Side-chain replacements in a minibinder against a Chryseobacterium YopX domain protein

The binding site on this YopX protein domain-containing protein from Chryseobacterium mixes acidic side chains with aromatic and aliphatic patches and exposed loop backbone. A binder has to cover the nonpolar surface while compensating the nearby polar groups for the water they lose. All structures and binding outcomes here are computed estimates, and none has been tested by experiment.

Target sequence: MGLKQPYKIRVSFDDIGHGETAAEEFFYNNEHFNGYLVFDYHPNGTIMYEEEIRNGVVMGWVNEYYDNGIMKREKICVYSIQNSIMFRTFDEDGKETDFGLLISPETYEQYLSEYHLLD

Starting binder, a helical design of 93 residues: SNETREERQADKRAESEKAMAEARALLASDETDPEEFLRRVNVIIYHARRNIDVRNLVAQVVGVVESDDPMDADSIQRIRRLLEQILATLEAQ

Structure prediction before any mutation:
Amino acid sequence: MGLKQPYKIRVSFDDIGHGETAAEEFFYNNEHFNGYLVFDYHPNGTIMYEEEIRNGVVMGWVNEYYDNGIMKREKICVYSIQNSIMFRTFDEDGKETDFGLLISPETYEQYLSEYHLLD
Amino acid sequence: SNETREERQADKRAESEKAMAEARALLASDETDPEEFLRRVNVIIYHARRNIDVRNLVAQVVGVVESDDPMDADSIQRIRRLLEQILATLEAQ
């Protein structure tokens, strides 16, 4: 069953607040950030790479886009981009080219529920 | 606007240059005090974390820093190896 990504506020890396340590903790308006943090843009100004942040930490969708705005790769990550649980890739026409679970299907469903990644 | 996009790219390059300078200095040192080592690592990671070519390496450094384990000699050595890879990646750009 395909998951739909939530509609959330997007904030550029240039506008985000951050902690004083190496810890990747993100703030917006003096609160832990909830939304998509845009790390980079293509030369034409469209989004290249973004990470979903929940309560100040990477949690949820991590997305890459072609410069035509079409999804190139989407991943679901929990607490770190090193902890990917699923990925899907697409070609420039939007056709899915690959899909994989990076953990057992049982654990994947547990994580979707435990971290509320289905909403 | 094109001006905003060009400014963002210049800022990204400047941040990478700051990360490289700090990484070179730390890697050339024999710093062994965990508090000072960590402070300098935090400076490097702060400047490097925007660069998507090192994003995964930065996440690995953060993972070591945020672990429940104390910052011991093995952790310091692991971070030094990761910083060498970050530096090499940034220098290749």

Each trial makes one or more replacements in the current lead, the best design up to that point, and is compared with it.

Trial 1 makes Q9->R in helix 1 and R55->V in helix 3, and the binder is predicted to be far looser than the starting design. Binder Q9 hydrogen-bonds to target D40, while binder R55 forms salt bridges with target E24 and E51 and lies against target F39 and I81. Valine has neither the charge nor the reach for those bridges. The variant cannot be placed reliably on the target, however, and the effects of the two replacements cannot be separated.

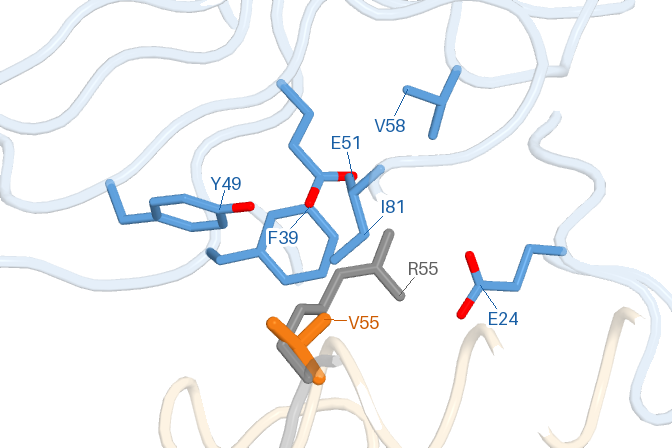
R55->V laid onto the earlier pose near target E24, F39, E51 and I81, with the old side chain gray, the new one orange and target residues blue. The close-ups each come from a single predicted structure, whose polar contacts are dashed; only those that persist from model to model count as bonds in the text.

Trial 2 tests R8->H in helix 1. Once it is made, the modeled interaction is severely undermined. Binder R8 rests against target D14 and Y41, and no dependable binding arrangement emerges with histidine. Being shorter and mostly neutral, histidine probably cannot cover the same surface or complement the aspartate.

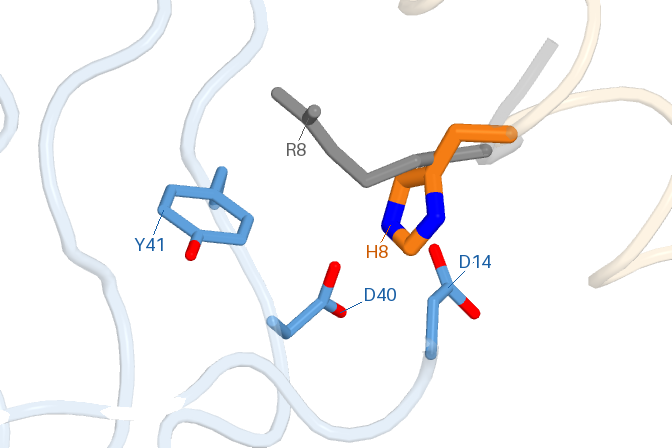
R8->H laid onto the earlier pose, with target D14, D40 and Y41.

Trial 3 combines I52->T with R55->M. Next to the current lead, this variant is predicted to bind far worse, and its position on the target is uncertain. Binder I52, in the loop before helix 3, contacts target M48 and Y49, a nonpolar patch likely ill suited to a small, polar threonine. Methionine keeps much of the length of binder R55 but cannot form salt bridges. Either change could be responsible.

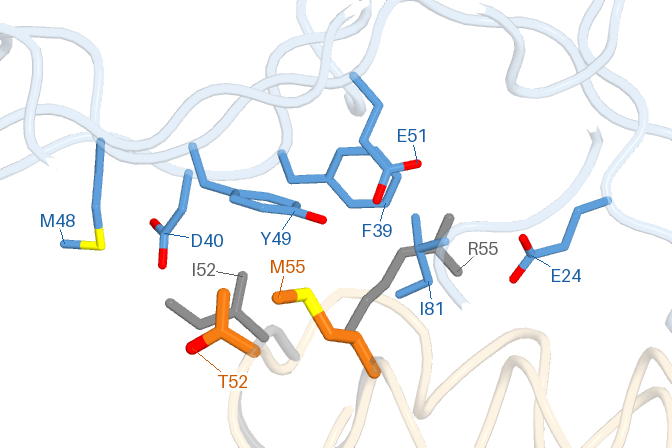
I52->T and R55->M laid onto the earlier pose, with target E24, M48, Y49 and E51.

Trial 4 makes Q60->R and E66->Q in helix 3, and predicted affinity stays about the same. Binder position 60 contacts target Q82 with either side chain, while position 66 goes from resting on target A23 to grazing it. Added positive charge does not appear to help in itself, even against an acidic site, and the pair is not kept.

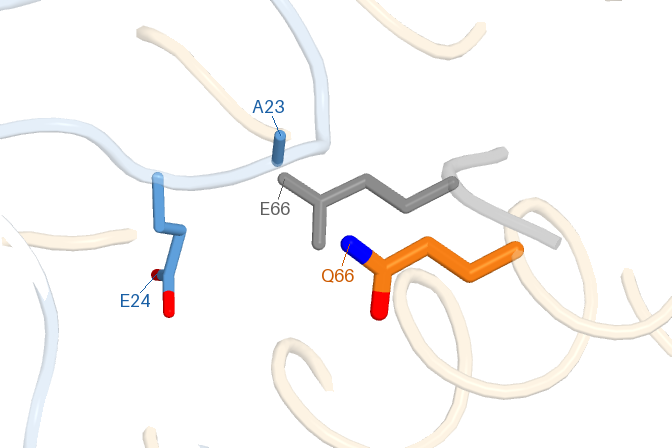
E66->Q beside target A23 and E24.

Trial 5 makes R55->A alone, and the binder is expected to be far looser than the current lead. Alanine can neither pair with target E24 and E51 nor offer much surface to target F39 and I81, and no clear binding mode remains. This single replacement shows that the modeled complex depends on the arginine.

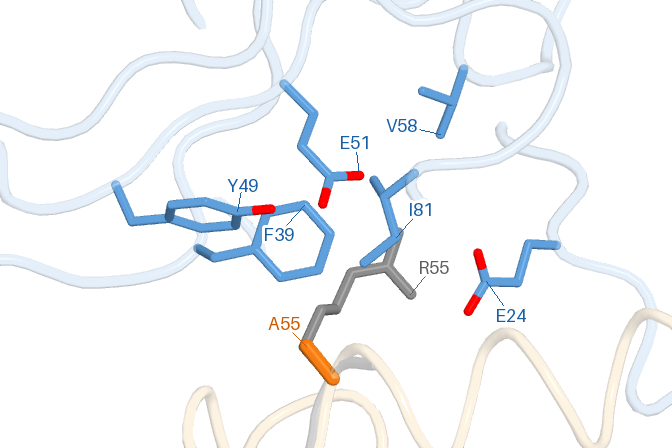
R55->A laid onto the earlier pose, with target E24, F39, E51 and I81.

In trial 6, once R55->E is made, the computed interaction is greatly weakened, again without a reliable placement. Glutamate would put negative charge beside target E24 and E51. Since neutral alanine also fares badly, loss of the arginine may be explanation enough, even without repulsion.

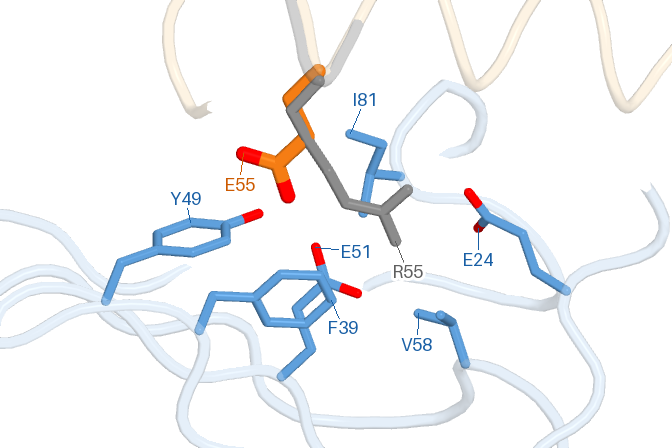
R55->E laid onto the earlier pose, with target E24, F39, E51 and I81.

Trial 7 makes R50->F in the loop after helix 2. Next to the current lead, the variant is predicted to bind worse. Binder R50 lies against target F13 and forms a salt bridge with target D14. Phenylalanine could in principle meet the ring but cannot pair with the acid, which may explain the decline, although the variant's geometry is too uncertain to say.

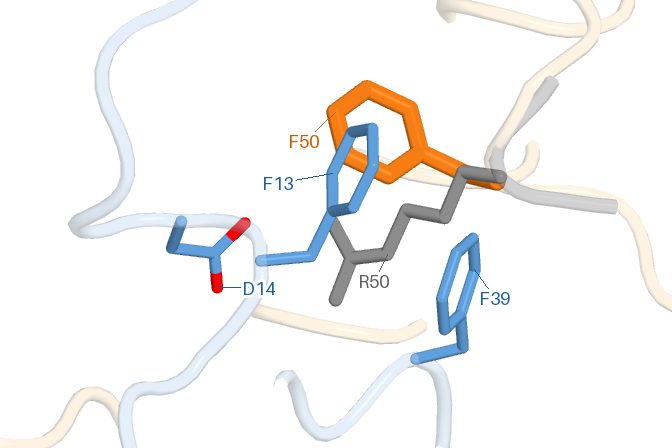
R50->F laid onto the earlier pose, with target F13, D14 and F39.

Trial 8 makes R5->Y in helix 1, and predicted affinity goes up sharply. The arginine hydrogen-bonds to the backbone of target P43 and touches target G45, whereas tyrosine sits against target H42 and P43. An aromatic face suits histidine and proline rings, and this packing plausibly outweighs the lost hydrogen bond. The variant becomes the current lead.

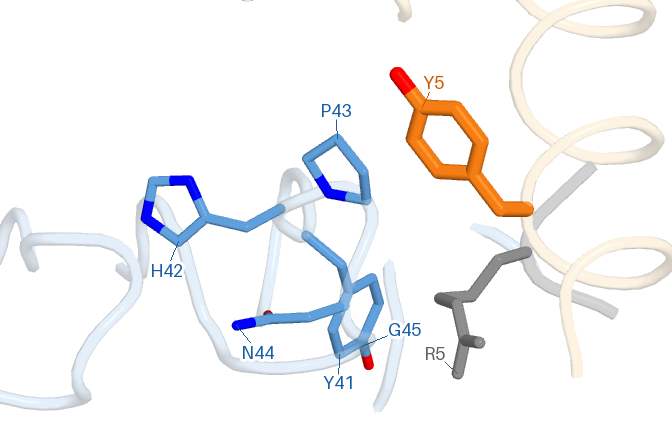
R5->Y with target Y41, H42, P43 and G45.

Trial 9 pairs E3->L, near the N terminus, with I45->V in helix 2, and the binder is predicted to be far tighter than the current lead. Neither original residue has a steady target contact in that lead, although binder I45 touches target A22 in the starting design. Now binder L3 rests on target D14 and binder V45 on target A22. Removing a negative charge near the aspartate may help, as may a smaller side chain beside the target loop, but neither replacement is tested alone.

Elsewhere, the backbone of binder S1 gains a hydrogen bond to target D15, binder R8 and Q9 recover their contacts with target D14 and D40, and binder V62 leaves target E24. Both replacements join R5->Y in the current lead.

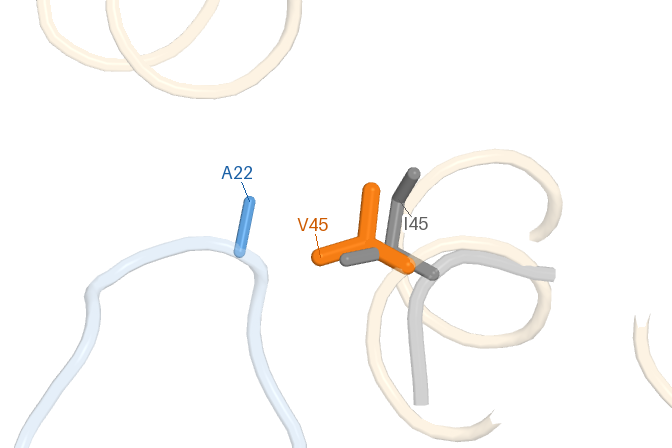
I45->V beside target A22.

In trial 10, once R50->F and R55->S are made, the modeled interaction is severely undermined and no trustworthy arrangement remains. The pair removes the side chains that form salt bridges with target D14, E24 and E51. The improvements elsewhere in the binder apparently cannot make up for that.

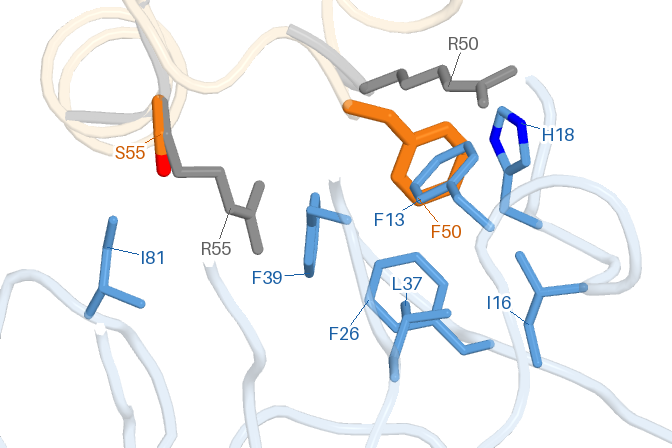
R50->F and R55->S laid onto the earlier pose, with target F13, F26, F39 and I81.

Trial 11 combines Y5->L with R49->Q in helix 2. Next to the current lead, the variant is expected to bind far worse. Leucine gives up the tyrosine's packing and only brushes target Y41, P43 and G45. Binder R49 contacts target F13 and F26, forms a salt bridge with target E24, and hydrogen-bonds to target H18 and the backbone of target G19, T21 and A22. Glutamine, shorter and uncharged, keeps only the contact with F13 and the bond to H18. Both losses could contribute.

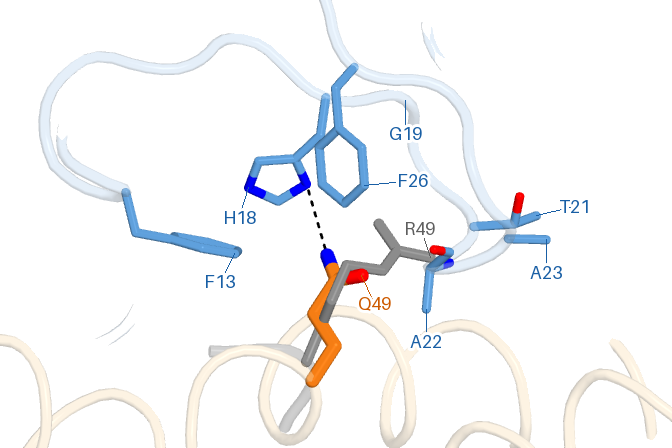
R49->Q with target F13, H18, G19, T21, A22 and F26.

Trial 12 makes I52->L and E66->N, and predicted affinity goes down. Leucine keeps the isoleucine's contacts with target F39, D40 and Y49 but loses target M48, and asparagine scarcely reaches target A23. Binder Q9 also loses its bond to target D40, and binder Y46 leaves target G19 and E20. Side-chain branching may matter at position 52, though the second replacement prevents a firm conclusion.

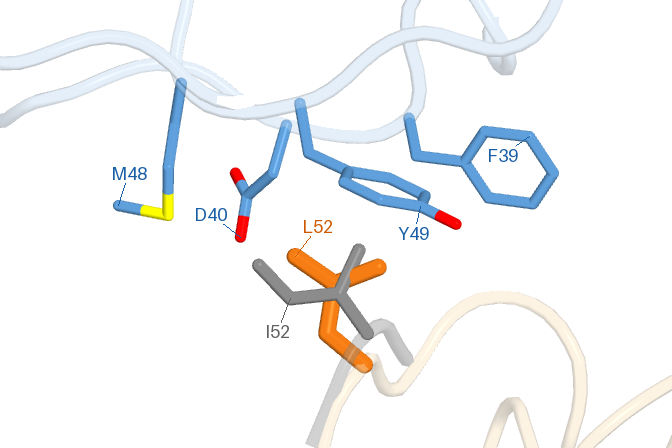
I52->L with target F39, D40, M48 and Y49.

Trial 13 makes R8->L, and the binder is predicted to be far looser than the current lead. Leucine still touches target D14 and Y41, so the local contacts do not explain the drop. Farther away, binder Y46 loses target G19 and E20, and binder R49 loses its bond to the backbone of target T21. Together with the histidine result, this suggests that position 8 needs a long, positive side chain.

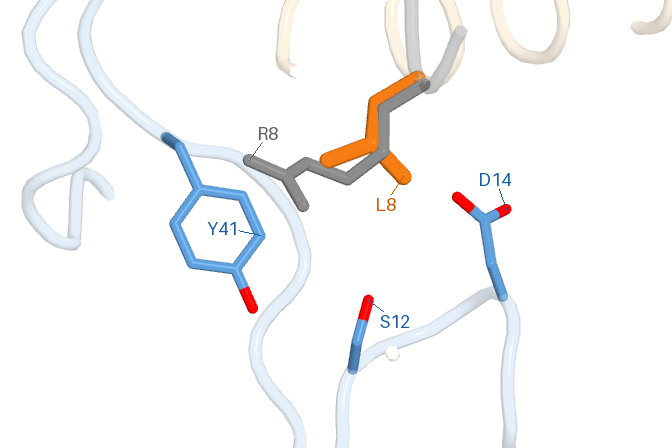
R8->L with target S12, D14 and Y41.

In trial 14, once V65->I is made in helix 3, the computed interaction is weakened. Valine sits against target A22, which the larger isoleucine only grazes. Binder Q9, N42 and Y46 also lose contacts with target D40, T21 and G19, respectively, so the extra bulk may shift how the binder sits.

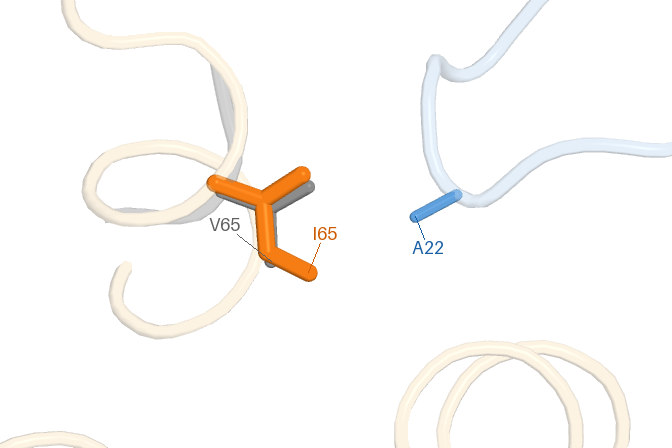
V65->I beside target A22.

Trial 15 combines Q9->M with V65->L. Next to the current lead, the variant is predicted to bind far worse. Methionine loses the glutamine's hydrogen bond to target D40 and finds no lasting contact instead. Leucine, like isoleucine, only skims target A22, and binder Y46 again loses target G19. This fits a preference for valine at position 65, but each replacement's share is unknown.

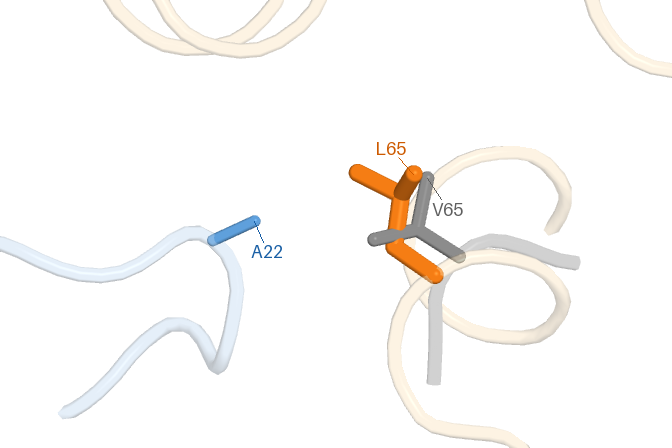
V65->L beside target A22.

Trial 16 makes N42->A in helix 2, and predicted affinity goes down. Alanine still touches target T21 and A22 but lacks the amide that bonds to the A22 backbone, a likely cause of the decline. Binder V62 and E66 gain contacts with target E24, while binder Q9 loses target D40 and binder Y46 loses target G19 and E20.

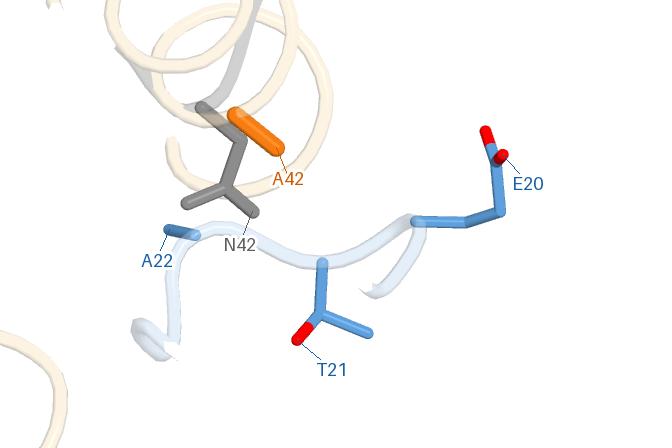
N42->A with target E20, T21 and A22.

The best design overall is that of trial 9, which carries E3->L, R5->Y and I45->V and is predicted to bind far better than the start.

Final sequence: SNLTYEERQADKRAESEKAMAEARALLASDETDPEEFLRRVNVIVYHARRNIDVRNLVAQVVGVVESDDPMDADSIQRIRRLLEQILATLEAQ

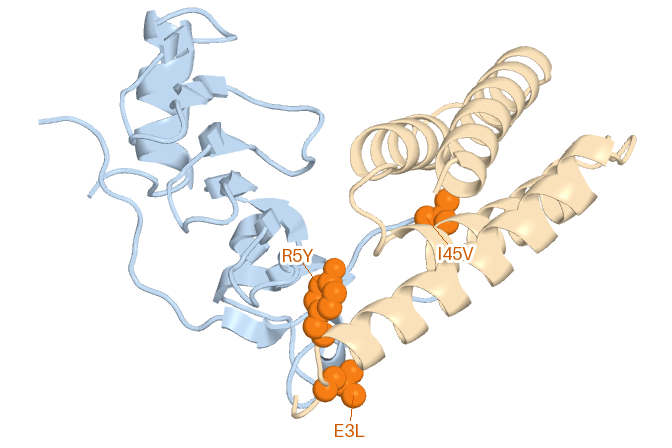
The final complex, with the target pale blue, the binder pale orange and the side chains that differ from the start as orange spheres.

The predictions favor a binder with arginines where the target's acidic and aromatic groups lie together. Binder R55 at target E24, E51 and F39 and binder R8 at target D14 and Y41 have the strongest support, followed by binder R50 at target F13 and D14. Binder R49 also appears central, though it is replaced only as part of a pair. Around these, the predictions favor tyrosine at binder position 5 against target H42 and P43, asparagine at 42 to bond with the target backbone, a compact valine at 65, and the combination of L3 and V45. Keeping binder Q9 and I52 has more tentative support. They disfavor trading the interface arginines for neutral or acidic residues and enlarging position 65, and they show no benefit from making positions 60 and 66 more positive together.